A minibinder against an Armatimonas PEP-CTERM protein

The surface this binder covers has two parts: an exposed strand edge, which offers backbone hydrogen bonds, and a neighbouring helical patch, where hydrophobic side chains lie beside aspartates. It belongs to a PEP-CTERM protein-sorting domain-containing protein from Armatimonas.

Target sequence: MTLRKLVLSATVALLASAAHAQLSVTLLTPAQSGLHNGTVTYEATLTNLGGSALDITGSGFTVIGTPAGLSIDDSPLFLNFPATFGSGASFTGELFNIFIGDSATISVGDYFGDFTVQTSAGDTTQNWQLSVVSAAGSAPEPTTVALLLAGTLVVLRRRPARILGQE

Starting binder, 86 residues: MSSKILRIPLENDEILYVAKKDGKVVILLQPKPRLVPDPDNPNILKYRSKAPDVIPLDEEEVKELEKWIKENYPEFLEAFKEIVAQ

This is the structural model for those sequences.
Amino acid sequence: MTLRKLVLSATVALLASAAHAQLSVTLLTPAQSGLHNGTVTYEATLTNLGGSALDITGSGFTVIGTPAGLSIDDSPLFLNFPATFGSGASFTGELFNIFIGDSATISVGDYFGDFTVQTSAGDTTQNWQLSVVSAAGSAPEPTTVALLLAGTLVVLRRRPARILGQE
Amino acid sequence: MSSKILRIPLENDEILYVAKKDGKVVILLQPKPRLVPDPDNPNILKYRSKAPDVIPLDEEEVKELEKWIKENYPEFLEAFKEIVAQ
């Protein structure tokens, strides 16, 4: 009697801990290819496997070798997914982008890294793979012009409340 | 496919994003990720970012933002109008 109750209590505690484990993150296409000066988008399904609501609190990433020519954009996480996931809630959408530099900043080849979704119930990390390929005769996309536009947004950054009427 | 996202790079390597979320035009400012020790393994450095504030705009704020874009960066105006119209 007493031993059976202790085993059941321990089993329930272990199962309860597993039920609260974390947000599930599943990349739809974990290994992708992209061109120099291109963007590769990683879509994912995020599911709260836990028994209570959880908040998305941030992101993280690693790129093996830390190449200067790969930049990760985590804005899709915060724009395409709810800030709070109820128990059992599941959503599919764009999770992050990788921007690929020109052939002077990054070589053709295979690159590896991870992406982390930070939550109030712990972090969930998934590995990604990117094959950088070069199309013969590809020119850098003139979207580097977007960097020249940064200066005009200083007004919004300095006083976004003033521009938007927020005090 | 998800909603369109307008990306406006700012000085100091920050990006202003404009999108539609829950039927409202929203903005967020994404700071450059910082390289910090991994909390689970402090001998490893990892890029990390906090979740940004996603700021919903009312109709007057959308008009002010459109005016600002038209006056300062008209090349983004069509993309902005597409976001508003979603």
């Amino acid at each position: 009697m007493t031993l059976r109750k202790l085993v059941l209590s321990a089993t329930v505690a272990l199962l309860a801990s597993a039920a609260h484990a974390q947000l599930s993150v599943t990349l739809l296409t974990p290994a992708q290819s992209g061109l120099h000066n291109g963007t590769v988008t990683y879509e994912a399904t995020l599911t709260n496997l836990g028994g209570s609501a959880l908040d998305i609190t941030g992101s993280g990433f690693t790129v093996i070798g830390t190449p200067a020519g790969l930049s990760i954009d985590d804005s899709p996480l915060f724009l395409n997914f709810p800030a709070t996931f109820g128990s059992g809630a599941s959503f599919t959408g764009e999770l992050f982008n990788i921007f690929i530099g020109d052939s002077a900043t990054i070589s053709v080849g295979d690159y590896f890294g991870d992406f982390t979704v930070q939550t109030s119930a712990g972090d969930t990390t998934q590995n990604w793979q990117l094959s950088v390929v070069s199309a013969a005769g590809s020119a850098p996309e003139p979207t580097t012009v977007a960097l020249l536009l940064a200066g005009t947004l200083v007004v919004l950054r300095r006083r976004p409340a003033r521009i938007l009427g927020q005090e | 496919m998800s909603s369109k996202i307008l990306r406006i790079p700012l000085e100091n390597d920050e990006i202003l994003y404009v999108a539609k979320k829950d039927g409202k035009v929203v903005i967020l400012l994404q700071p450059k990720p910082r390289l910090v020790p991994d909390p689970d393994n402090p001998n490893i450095l990892k890029y990390r970012s906090k979740a940004p504030d996603v700021i919903p705009l009312d109709e007057e704020e959308v008009k002010e933002l459109e005016k600002w874009i038209k006056e300062n960066y008209p090349e983004f105006l069509e993309a902005f109008k597409e976001i508003v119209a979603q």

Every structure here is computed, and every verdict on binding comes from prediction, not measurement.

The first step combines P9->Y, A51->F and E64->L in the binder. Only A51 touches the target, pairing backbones with its T57 and resting against its T57 and F78. The mutations are predicted to compromise affinity severely. No reliable pose emerges; phenylalanine may overfill the alanine's space, though the other changes could contribute.

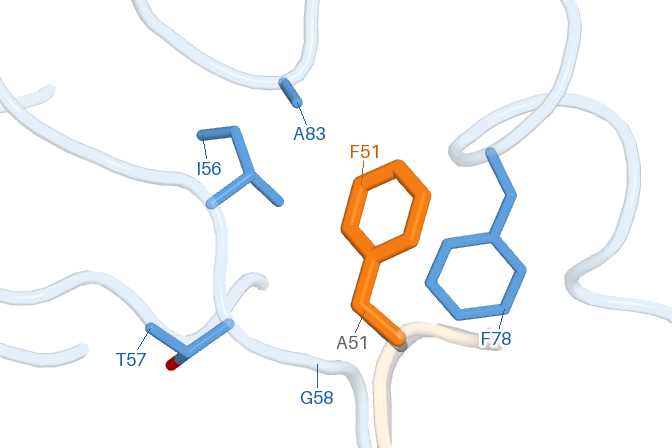
A51->F near target T57 and F78, with the old side chain gray, the new one orange and target residues blue. Only one of the repeated predictions is pictured each time, with dashes for its possible hydrogen bonds; a bond that most other predictions lack is treated as absent in the text.

Next, N72->D changes a binder helix residue with no lasting target contact. In silico, affinity is on par with the current lead, still the starting design. The aspartate also makes no contact. The pose shifts and binder K46 leaves target G60 and F61, apparently at little cost. The change is not kept.

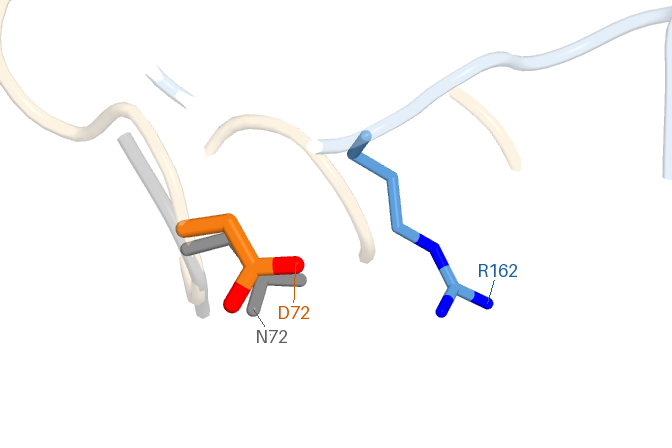
N72->D and target R162, with the old binder overlaid on the new pose.

L10->F, A19->E and I55->V follow. Of these, only A19 meets the target, at its L79. With these changes, the binder is predicted to grip far worse. It finds no dependable pose, perhaps because a charge is poorly suited to lying against leucine, although A19->E is not tested alone.

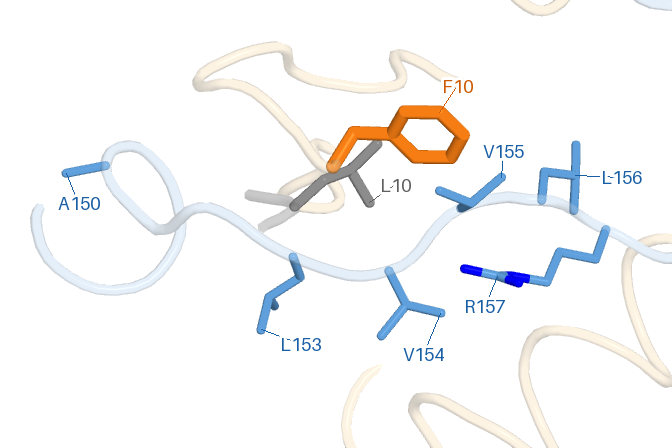
L10->F with target L153, V154 and L156.

The next step makes L16->Q, K21->R and L28->P. L16 has no steady contact, K21 hydrogen-bonds to the backbone of target F78 and F81, and L28 lies against target L79. Predicted affinity falls. R21 keeps only the bond to F78, and binder K46 and R48 lose contacts. P28 still reaches L79, but proline may distort its strand.

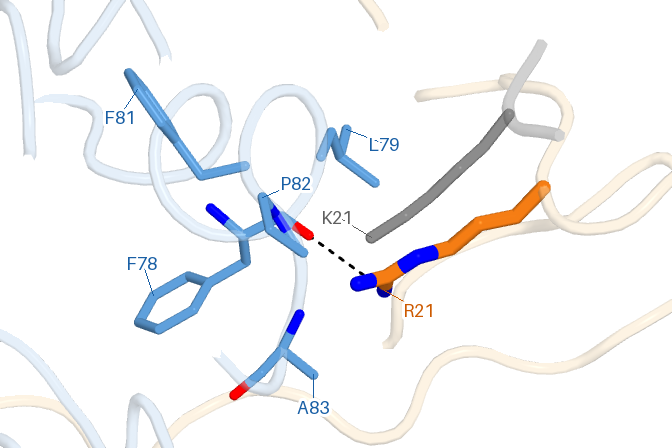
K21->R near target F78, L79 and F81.

Y47->P replaces a tyrosine that both pairs backbones with target F61 and leans against it. The mutation is expected to compromise affinity. Proline retains both kinds of contact, but the pose moves and binder K21 loses its bonds to target F78 and F81. A rigid residue lacking an amide hydrogen probably suits this paired strand poorly.

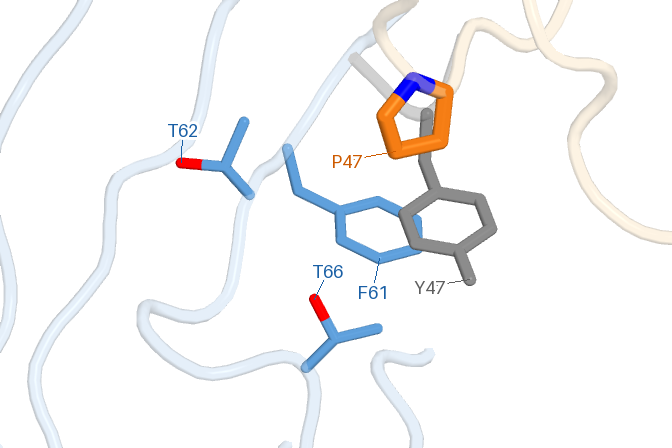
Y47->P beside target F61 and T62.

R7->K comes with P56->Q and E61->I. R7 forms a salt bridge with target D73, while the other two make no steady contact. In silico, affinity declines relative to the current lead. K7 misses D73, and binder Y17 and K21 lose their hydrogen bonds to the target. Charge alone may not replace arginine's reach, though the three effects cannot be separated.

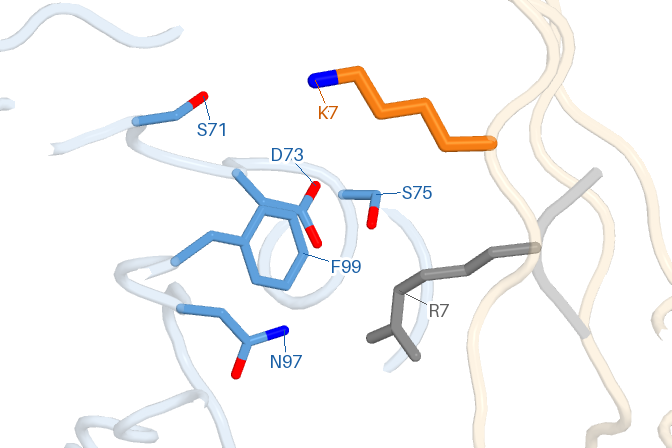
R7->K near target D73 and F99.

Y17->M replaces a residue that hydrogen-bonds to target D73 and contacts target S75. With it, the binder is modelled to grip better, and this becomes the current lead. Methionine keeps only the S75 contact, while binder S2, P31 and S49 gain contacts with target E94, F78 and D74, respectively. The benefit may come from this resettled pose more than from methionine's own packing.

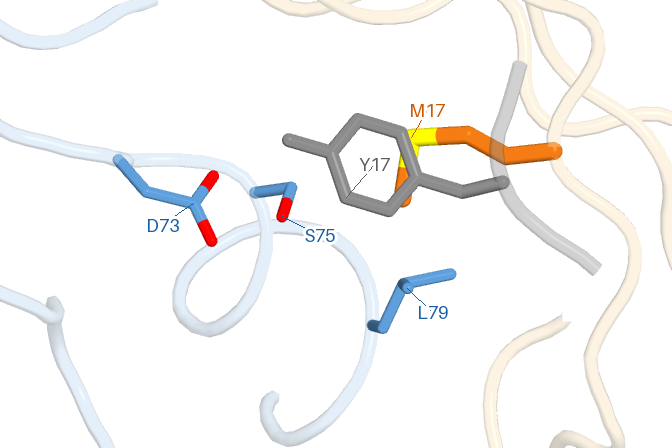
Y17->M with target D73, S75 and L79.

K46->T, K50->D and A51->G then alter the pairing strand and the loop after it. K46 lies along target G60 to T62 and bonds to target T116, K50 grazes target T57 and G58, and A51 holds target T57 and F78. Computed affinity falls steeply. T46 bonds to target F61 and T62, but D50 makes only glancing contact and G51 loses the pairing with T57. Flexible glycine may loosen this end of the interface, though it shares the step with two other changes.

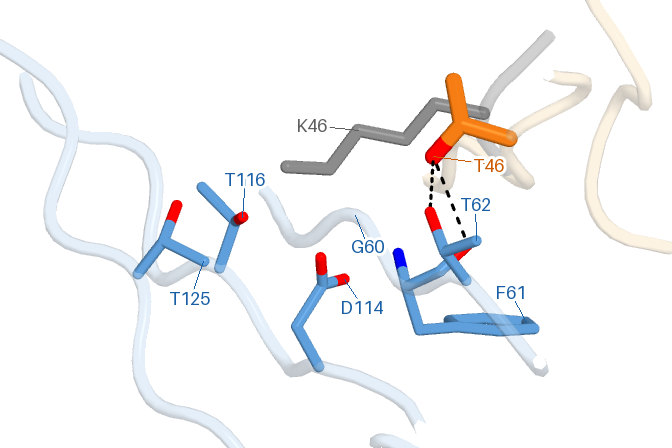
K46->T near target F61, T62 and T116.

Q30->K changes a residue with no steady contact in the current lead. The mutation is predicted to compromise affinity. Lysine gains a salt bridge to target D74, but binder P31 comes away from target F78. The ion pair may not repay the lost packing and the cost of stripping water from two charges.

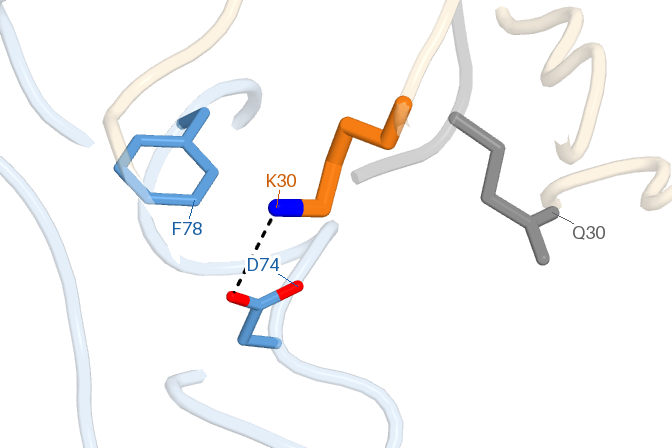
Q30->K beside target D74 and F78.

Another step joins S2->T, K21->L and S49->A. S2 bonds to target E94, K21 engages target F78, L79 and F81, and S49 pairs backbones with target S59 and also bonds to it and to target D74. In silico, affinity drops far below the current lead's. No credible pose is found. Leucine cannot supply lysine's side-chain hydrogen bonds, a plausible but unisolated cause.

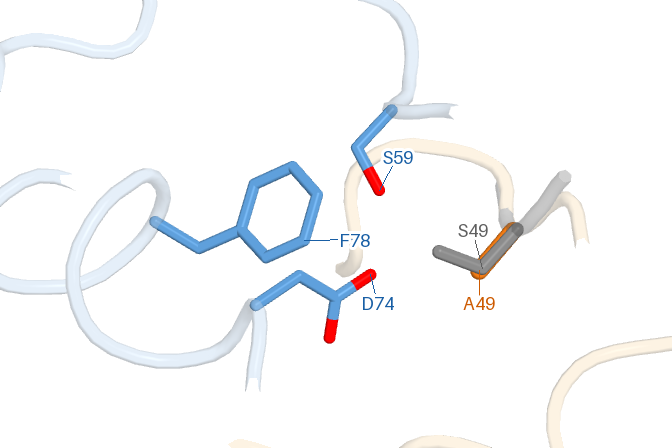
S49->A near target S59, D74 and F78, with the variant overlaid on the earlier pose.

D22->G changes a binder loop residue that makes no steady contact. With it, the predicted grip is about the same. Glycine likewise stays clear of the target, which probably explains the indifference, and the current lead stands.

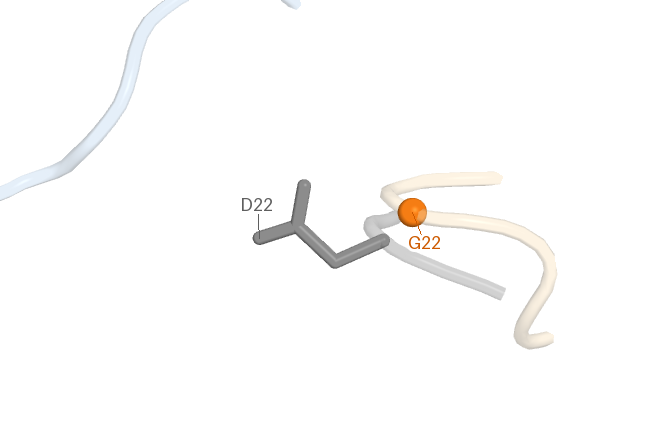
D22->G, with no target residue close enough to draw.

I15->V, R48->E and K50->P come next. I15 has no steady contact, R48 engages target Q118 and forms a salt bridge with target D123, and K50 only brushes target T57 and G58. Modelled affinity falls. E48 and P50 barely reach the target, and packing on its F61 and F78 is reduced. Reversing the charge opposite D123 is a likely contributor, though proline may also strain the strand.

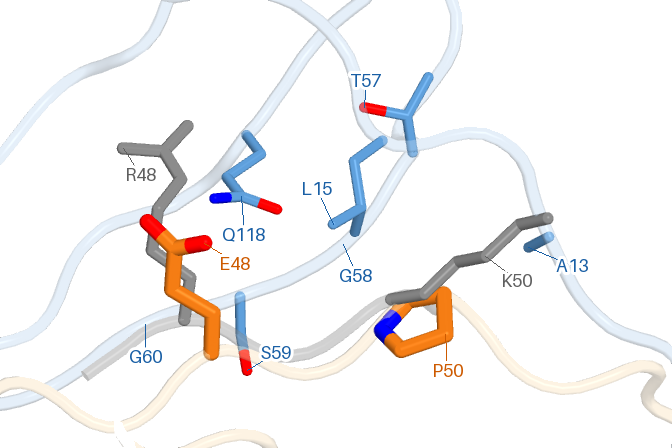
R48->E and K50->P near target T57, S59 and Q118, with the old binder overlaid on the new pose.

M17->Y, R34->H and S49->A are then combined. M17 contacts target S75, R34 has no steady partner, and S49 bonds to target S59 and D74. The mutations are predicted to boost affinity greatly, and all three pass into the current lead. Y17 rests on S75 without regaining its bond to target D73, H34 makes no steady contact, and A49 keeps just the backbone pairing with S59. The pose shifts, bringing binder I5 onto target P76 and binder S2 against target E94. These contacts do not readily explain so large a gain, and no single change can be credited. Evidently S49->A can be accommodated, despite its earlier showing.

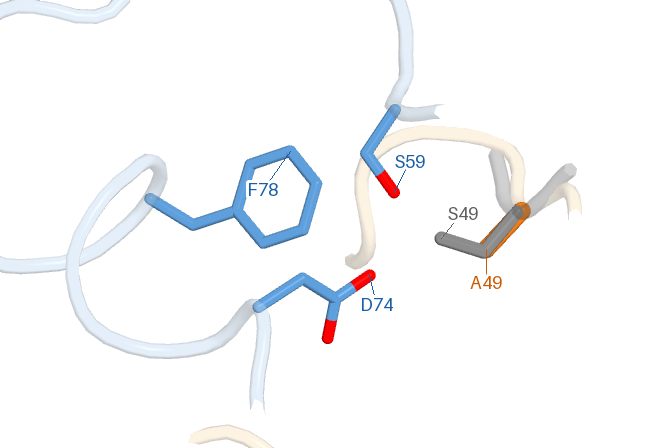
S49->A with target S59, D74 and F78.

I5->L, A49->Q and A51->I follow. I5 touches target P76 and L79, A49 pairs with target S59, and A51 sits against target T57 and F78. In silico, affinity declines sharply, and no trustworthy pose remains. Larger side chains at binder positions 49 and 51 may crowd the paired strands, although I5->L could also matter.

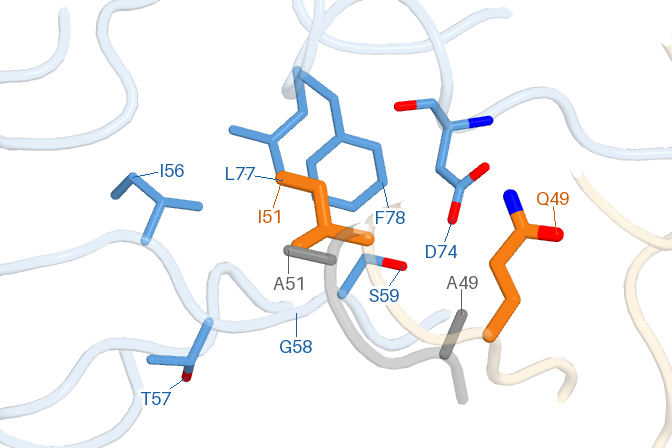
A49->Q and A51->I near target T57, S59 and F78, with the variant overlaid on the earlier pose.

P33->K replaces a loop proline that rests on target I72. With it, the binder is expected to grip far worse. Lysine trades that contact for a salt bridge with target D74, and contacts elsewhere are both gained and lost. Proline's nonpolar surface and stiffness probably serve this loop better than a mobile charge.

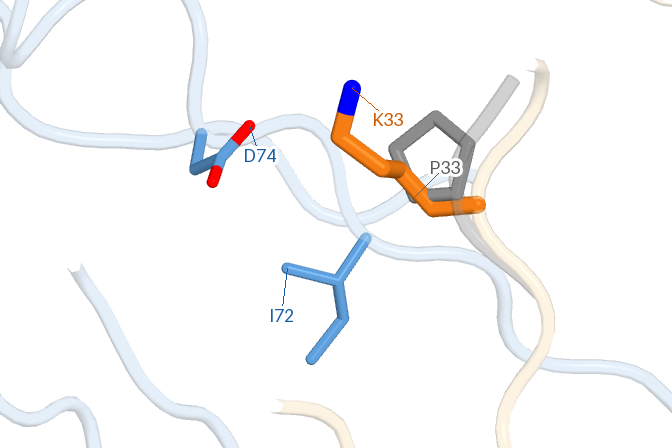
P33->K near target I72 and D74, with the old binder overlaid on the new pose.

P52->V changes a proline lying against target F78. Predicted affinity holds steady. Valine loses that contact, but binder L28 reaches target S75 and F78 and binder V54 reaches target L79, perhaps compensating. The change is not kept.

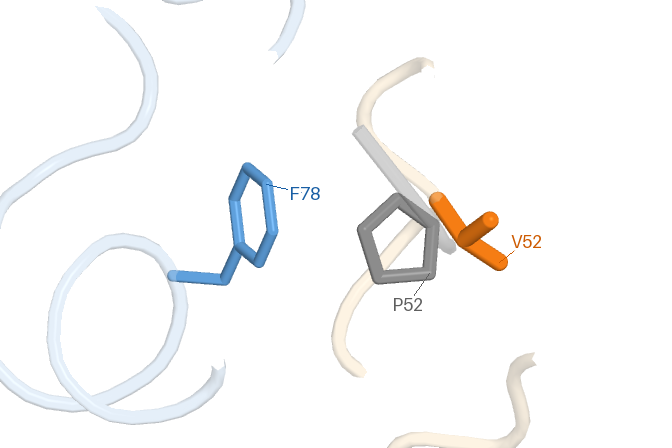
P52->V beside target F78.

The best design overall comes from the step combining M17->Y, R34->H and S49->A, and its predicted affinity is far above the starting binder's. Because Y17 is restored, it differs from the start only by R34->H and S49->A.

Final binder: MSSKILRIPLENDEILYVAKKDGKVVILLQPKPHLVPDPDNPNILKYRAKAPDVIPLDEEEVKELEKWIKENYPEFLEAFKEIVAQ

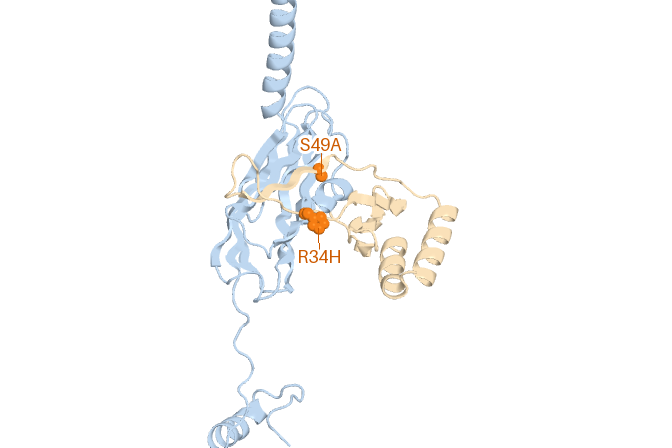
The final complex, with the target pale blue, the binder pale orange and side chains that differ from the start as orange spheres.

The predictions favor a binder that extends the target's sheet, with binder L45, Y47, A49 and A51 pairing backbones with target V63, F61, S59 and T57. Position 47 prefers tyrosine to proline, while alanine appears to suit 49 and 51. Nonpolar groups cover the adjoining surface: binder I5, A19 and L28 on target L79, and binder P33 and L35 on target I72. The favored charges are binder R7 facing target D73, R48 facing target D123, and K21 reaching the backbone of target F78 and F81. The predictions argue against lysine at binder position 30 or 33, even though each forms a salt bridge with target D74. Less certainly, since these changes come in groups, they discourage bulk or glycine at binder position 51, glutamate at 19 or 48, and replacing R7 or K21.